Side-chain swaps in a minibinder against a Microcystis HMA domain

The binder covers a patch formed by two helices and their neighbouring loops on the target, an HMA domain-containing protein from Microcystis. The patch mixes small residues, including a pair of cysteines, with a histidine and several charged side chains. All structures and outcomes here come from a computational model, so they are plausible predictions that no experiment has checked.

Target sequence: MLVFSYKVTEVTTMTITLKVPSIACEGCANTITKAINNQQPAAQISVDVANKIVTVETTASRAEIAQWISEVGHTVESGSES

Starting binder, 88 residues: EINFEFDTPADFHAAATELIERREANRGSLPEFRRHLRRFEDARPRVVRNFDRELEGRVDERRRERLRQLVREEMDAIIEELERRAES

Predicted complex (target, then binder):
């Protein structure tokens, strides 16, 4: 009986990694964290300031995370060409 | 290379990144670094106003106020970081 595996997937957070080249210092990291947590209080965010990388464990989509980061003036590399 | 006529938070971030890199590499003089730092302080109200103007009509006023506060707090933290690097 493995019906619970489907429900576990809905509860399971996904790890999303974004490159955010606009990060200059820890102050930027704190602002990005607050912007995401305002929308997803339970999200766990880790920021590597030196490499400009944001890692988020969340149920939100990559697009939503990128949008919330952009709303505080930060730039996210999408990985898509323009 | 540094654009000190900041119109957006992105301009603020780019200039801060450059100044931190210069300080870590011991490029430039301390008086020059402090002159740049004062421009960050002077630009803050304009950058917040321009940011808020971009949000006009796109988000409600309560959300605009929250986002303004986050950006203002970030700019303060960046200035504080630059001040610490001027002292080291």
């Amino acid at each position: 009986m493995l019906v619970f595996s489907y429900k576990v997937t809905e509860v399971t957070t996904m790890t999303i990694t974004l490159k955010v080249p606009s990060i200059a210092c820890e102050g930027c990291a704190n602002t990005i964290t607050k912007a995401i947590n305002n929308q997803q209080p339970a999200a766990q965010i880790s920021v590597d300031v030196a490499n400009k990388i944001v890692t988020v464990e969340t149920t939100a989509s990559r697009a939503e995370i990128a949008q919330w980061i952009s709303e505080v003036g930060h730039t996210v590399e999408s990985g898509s060409e323009s | 290379e540094i654009n000190f006529e900041f119109d957006t938070p992105a301009d603020f971030h780019a200039a801060a990144t450059e100044l931190i890199e210069r300080r870590e590499a011991n490029r430039g003089s301390l008086p020059e670094f402090r002159r740049h730092l004062r421009r960050f302080e002077d630009a803050r109200p304009r950058v917040v106003r321009n940011f808020d103007r971009e949000l006009e009509g796109r988000v409600d006023e309560r959300r605009r106020e929250r986002l303004r506060q986050l950006v203002r707090e970030e700019m303060d933290a960046i200035i504080e970081e630059l001040e610490r690097r001027a002292e080291s």

At the outset, the binder's third helix supplies most of the interface. Its L70, V71, E74, I78 and E81 lie along the target from V72 to C25, while its R63 and E73 form salt bridges with target E71 and K34, respectively. Binder H13, on the first helix, rests against target S22 and H74, and binder F51, on the second, against target E71 and V72. Swaps always name binder residues. Each variant is built on and compared with the current lead, initially the starting binder.

Variant 1. T17S/L70A/E74Q is expected to reduce affinity sharply. In the current lead, binder T17 grazes target I23, A24 and K52, binder L70 lies against target K34, A35 and V72, and binder E74 hydrogen-bonds to target H74. The variant has no reliable bound arrangement, so its contacts cannot be read. Trimming leucine to alanine may remove important nonpolar packing, but the swaps cannot be judged separately.

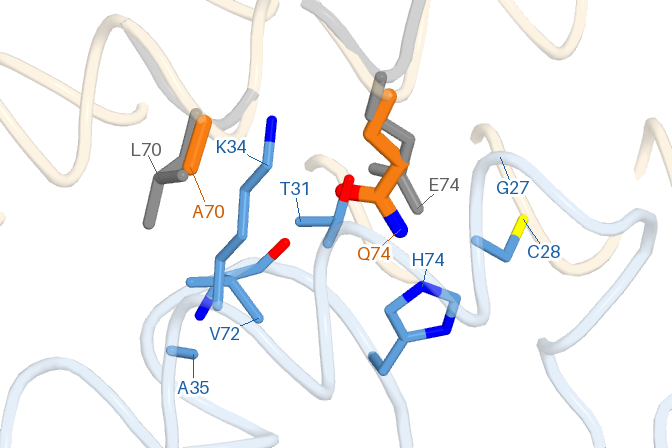
E74Q and L70A near target C28, T31, K34, A35, V72 and H74, with old side chains gray, new ones orange and target residues blue. Throughout, dashed lines are the polar contacts of just the one model drawn; only those that persist from model to model count as bonds in the text.

Variant 2. With L30S, the modelled interaction is essentially unchanged. This position on the binder's second helix makes no lasting target contact as either leucine or serine, which probably explains the tolerance. The swap is not kept.

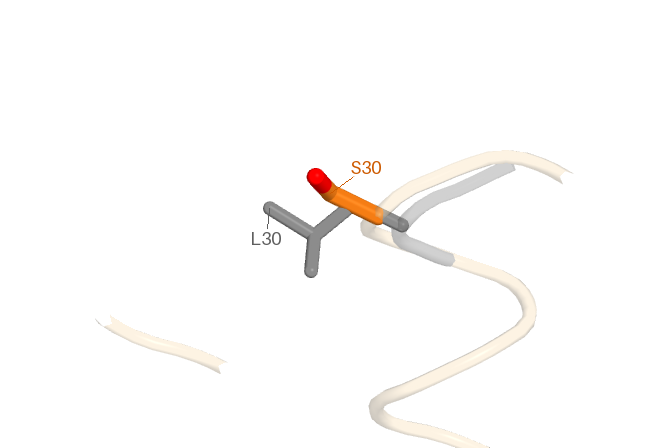
L30S, with no target residue near enough to draw.

Variant 3. The modelled interaction gets weaker with I20M/F51M/E74H. The new histidine reproduces the glutamate's packing on target C28, T31 and H74, along with its hydrogen bond. Binder M51, however, only brushes target E71, where phenylalanine covered both E71 and V72. Binder M20 stays marginal near target A24, and binder I78 leaves target C28. Thinner packing is a plausible cause, though no single swap can be blamed.

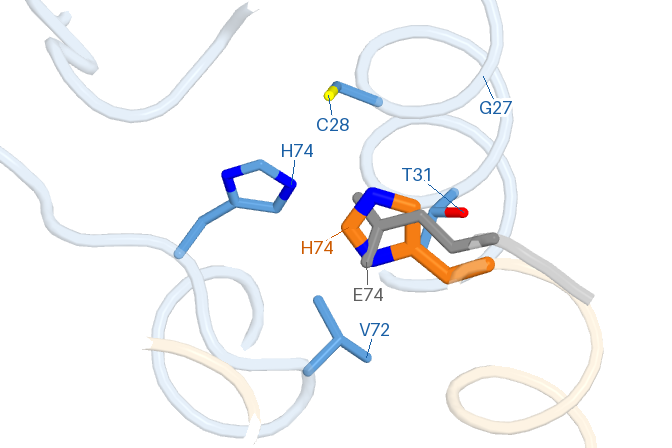
E74H beside target C28, T31, V72 and H74.

Variant 4. T17Y makes the modelled interaction much weaker. The first-helix threonine only skims target I23, A24 and K52, whereas tyrosine presses against A24 and K52. The added contact does not explain the loss by itself, but the ring may be too bulky for this gap.

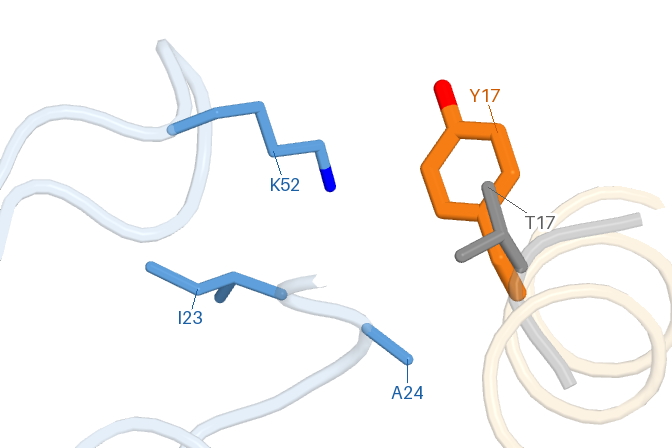
T17Y next to target I23, A24 and K52.

Variant 5. F51Q/R66W/I78S is expected to reduce affinity. Binder Q51 hydrogen-bonds to the backbone of target S70 and E71 and contacts V72 and G73, while binder W66 spreads over target K34, A35 and N38. Binder H13 also reaches target C28, and binder L55 and V59 reach target E71. Against these gains, serine at 78 gives up the isoleucine's contact with target C28, and binder L70 loses target V72. The nonpolar contacts lost may matter more than those added.

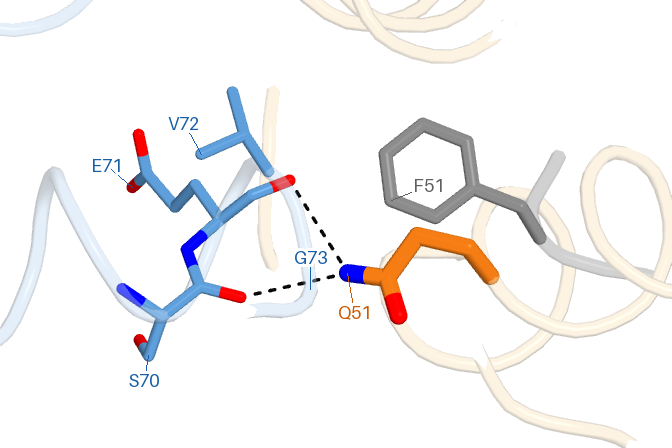
F51Q alongside target S70, E71, V72 and G73.

Variant 6. A large drop in affinity is expected from E81I. Both side chains lie against target C25, but binder I78, a helical turn away, no longer meets target C28. The shorter, branched isoleucine may seat this end of the third helix less well than the flexible glutamate does.

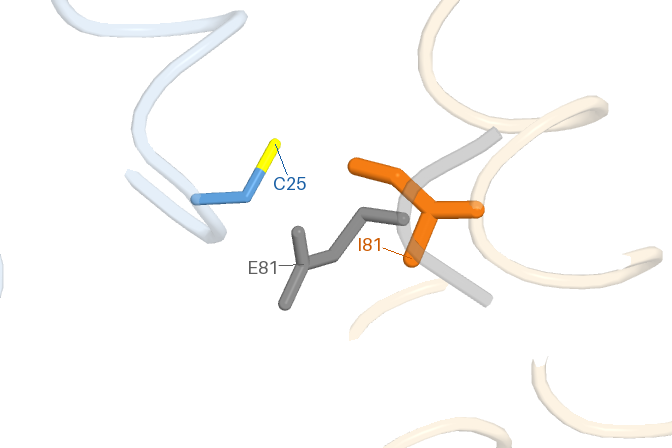
E81I next to target C25.

Variant 7. With A16W, the modelled interaction gets far weaker. Alanine on the binder's first helix scarcely reaches target A24, while tryptophan lies on A24 and C25. Binder E81 loses its own contact with C25, and binder R63 picks up target Q39. The large ring seems to intrude on the target's cysteine loop at the third helix's expense.

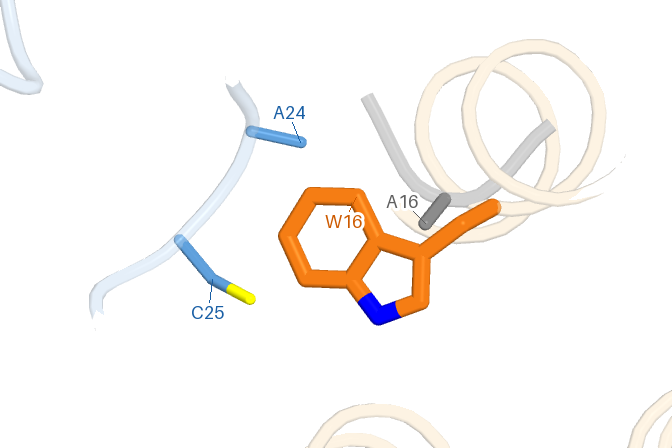
A16W against target A24 and C25.

Variant 8. A16Q is expected to reduce affinity substantially. Glutamine also extends to target A24 and C25, and this time binder I78 parts from target C28. Since an aromatic and a flexible polar side chain both fare poorly here, size is the likelier problem.

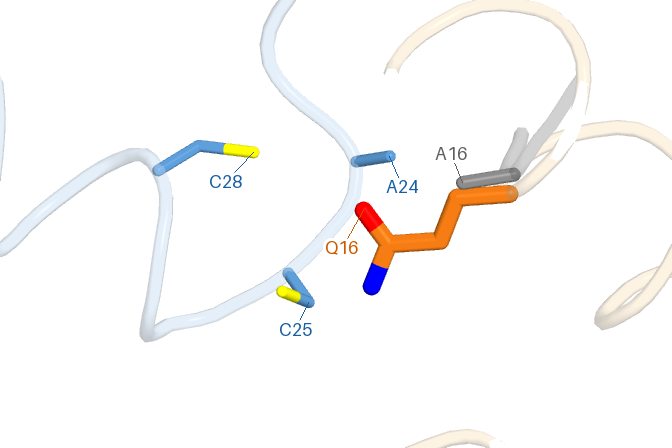
A16Q near target A24, C25 and C28.

Variant 9. For E73D/E74S/A77V, the modelled interaction gets much weaker. Binder D73 loses the salt bridge to target K34, and binder S74 keeps only target T31, giving up C28 and H74. Binder V77 settles on target G27, which alanine hardly reached. Elsewhere, binder T17 engages target S22 and A24 and binder E21 pairs with target K52, but binder F51 loses target V72 and binder L70 loses target A35. The binder appears to shift toward its first helix, with no one swap clearly responsible.

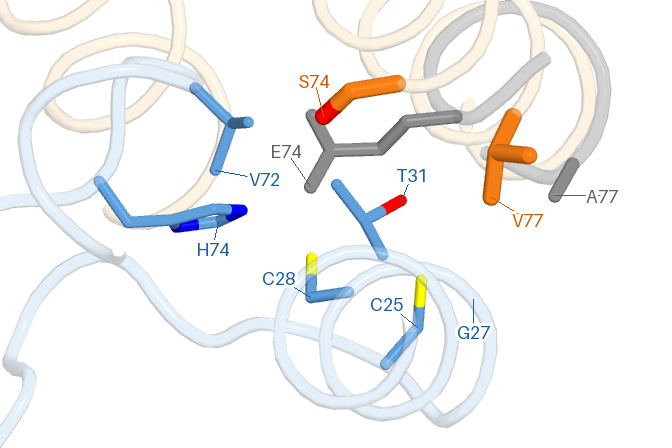
E74S and A77V near target C25, G27, C28, T31 and H74.

Variant 10. E74I is expected to reduce affinity severely. Glutamate here lies across target C28 and T31 and hydrogen-bonds to target H74, but with isoleucine the model finds no dependable placement for the binder. Isoleucine lacks a polar tip and branches close to the backbone, and either feature could suit this central site poorly.

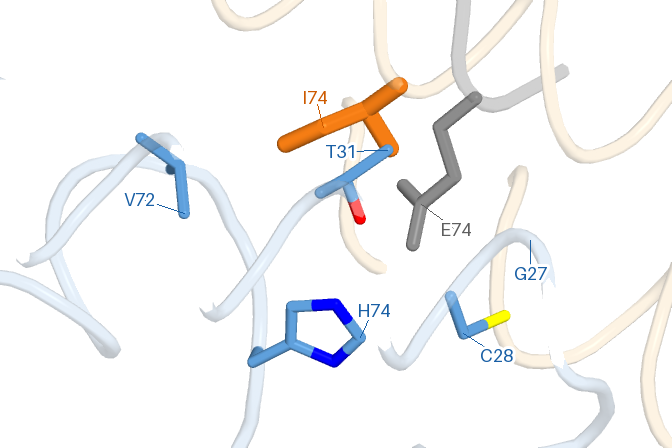
E74I among target G27, C28, T31, V72 and H74.

Variant 11. Under G28V, the modelled interaction weakens greatly. Neither glycine nor valine in this binder loop contacts the target steadily, and the only notable change is that binder T17 comes to rest on target A24. The contacts do not account for the result.

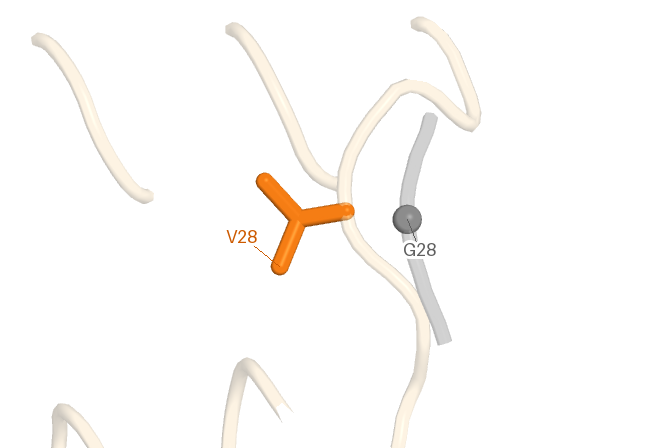
G28V, with no target residue within drawing range.

Variant 12. F51Y is expected to enhance affinity. On the binder's second helix, phenylalanine's packing against target E71 and V72 gives way to a hydrogen bond from tyrosine to the E71 backbone. The hydroxyl probably satisfies an exposed backbone group near the end of the target helix. Glutamine also bonded there in variant 5, but its companion swaps prevent a direct comparison. F51Y is carried forward in the new lead.

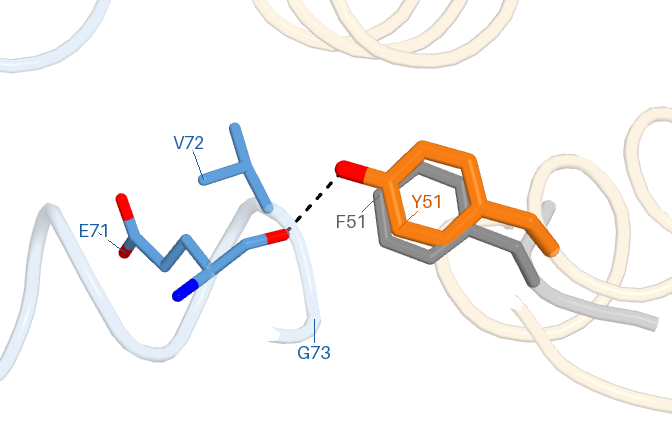
F51Y beside target E71, V72 and G73.

Variant 13. The modelled interaction gets stronger with F6I/H13N/E74Q. Binder H13 lay on target S22, G73 and H74 and hydrogen-bonded to H74. Asparagine keeps the H74 interactions and adds hydrogen bonds to the backbone of target V72 and G73. Binder Q74 retains the glutamate's contacts with target C28, T31 and H74 and also bonds to the V72 backbone. Unlike a carboxylate, an amide can donate to backbone carbonyls, which may be why this loop suits it.

Binder A10 now meets target G73, and binder T17 bonds to the backbone of target S22, while loop position 6 stays off the interface. No swap is isolated, and all three pass into the current lead. E74Q also appeared in variant 1, so that loss may owe more to its partners.

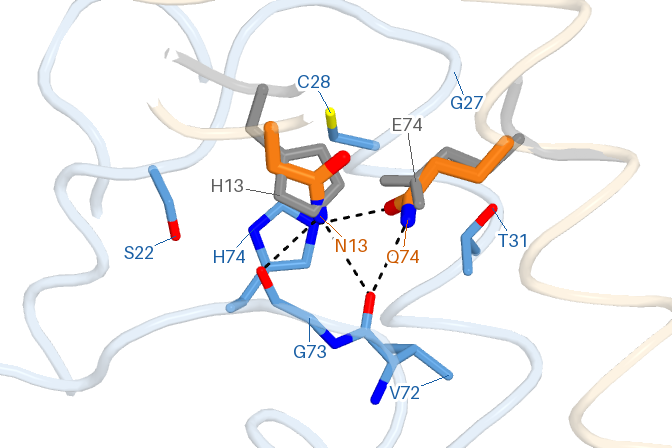
H13N and E74Q around target S22, C28, T31, V72, G73 and H74.

Variant 14. T17A/G28V/Q74M is expected to leave affinity about the same. Binder A17 trades the threonine's hydrogen bond for packing on target S22 and A24. Binder M74 lies on target C28, T31 and H74 without hydrogen bonds, and binder L70 loses target V72. Methionine's tolerance here suggests that isoleucine's problem at 74 is shape more than polarity. Binder V28 again has no steady contact, and its earlier penalty is not apparent in this combination, for reasons the contacts do not reveal. The current lead stands.

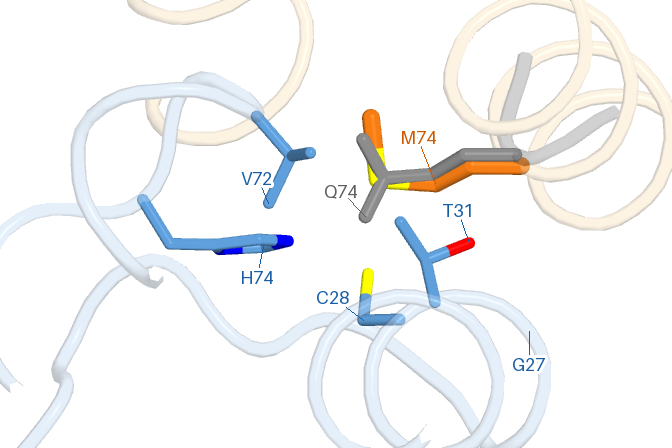
Q74M among target C28, T31, V72 and H74.

Variant 15. With R66F, the modelled interaction holds roughly level. Phenylalanine on the third helix rests on target N38, which arginine only grazed. Binder R63 gains a hydrogen bond to N38, and binder L70 exchanges target V72 for T31. Gains and losses may cancel, and the swap is not adopted.

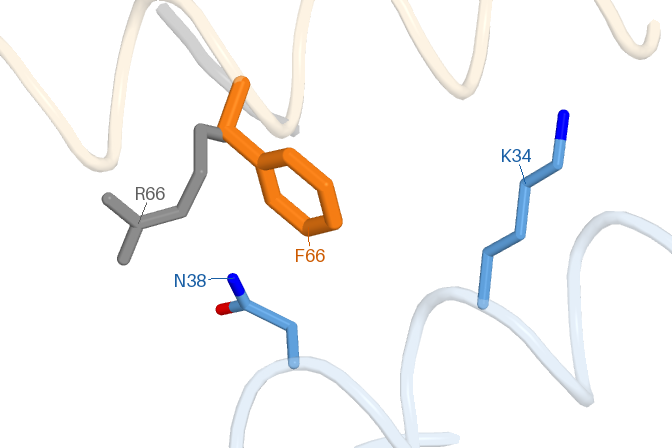
R66F near target K34 and N38.

Variant 16. N13L/A16Y/E73Q is expected to reduce affinity markedly. Binder L13 contacts target G73 and H74 but cannot make the asparagine's hydrogen bonds. Binder Y16 presses on target A24, and binder Q73 replaces the salt bridge to target K34 with a hydrogen bond. Binder T17 loses its bond to target S22, binder I20 leaves target A24, and binder Q74 leaves target C28. Bulk at 16 fits the pattern of variants 7 and 8, though the missing amide at 13 may also contribute.

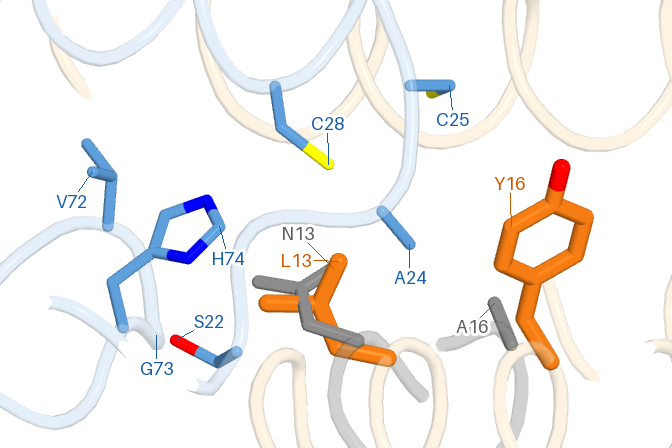
N13L and A16Y near target S22, A24, C25, V72, G73 and H74.

Variant 17. E73D brings little change in expected affinity. The shorter aspartate loses the salt bridge to target K34 and finds no other steady partner. That bridge therefore seems dispensable in the current lead, which hints that the other swaps drove the loss in variant 9. E73D is not kept.

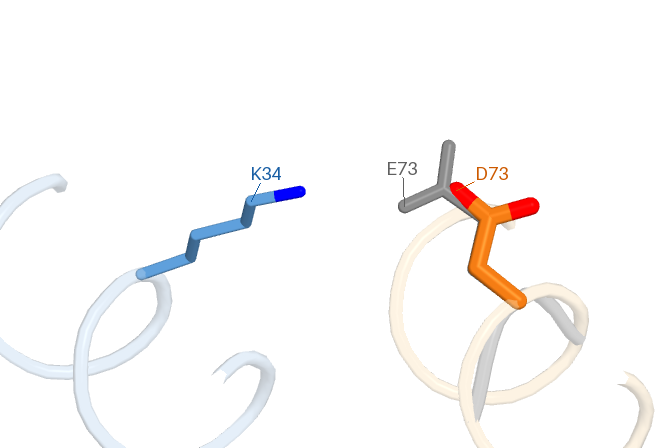
E73D near target K34.

The best design overall is variant 13, which carries F6I/H13N/F51Y/E74Q relative to the start. It is expected to have higher affinity than the starting binder, and its interface is modelled with confidence.

Final binder: EINFEIDTPADFNAAATELIERREANRGSLPEFRRHLRRFEDARPRVVRNYDRELEGRVDERRRERLRQLVREQMDAIIEELERRAES

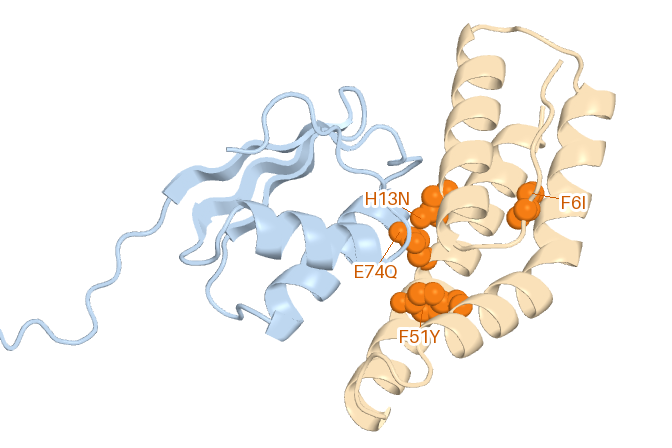
The whole final complex, with the target pale blue, the binder pale orange and side chains that differ from the start shown as orange spheres.

For this target, the predictions favor polar side chains that reach the backbone from E71 to G73. Tyrosine at binder position 51 has the clearest support, since it was tested alone. Asparagine at 13 and glutamine at 74 are supported as part of a combination, and both also bond to target H74. Position 74 appears to need a long side chain, unbranched near the backbone, that spans target C28 and T31. Methionine is tolerated there in combination, whereas isoleucine is disfavored.

The predictions also favor preserving the third helix's packing, with binder L70 on target K34, A35 and V72, binder V71 on target V72, binder I78 on target C28, and a glutamate at 81 against target C25. Every variant that loses the contact between binder I78 and target C28 has lower predicted affinity. Binder R63 keeps its salt bridge to target E71, although it was never swapped, while the bridge from binder E73 to target K34 looks optional.

Facing target S22 to C25, the model prefers small side chains, namely alanine at binder 16 and threonine or possibly alanine at 17. Larger residues at these positions are best avoided even when they add contacts, as is isoleucine at 81. Glycine remains the safer predicted choice at binder 28.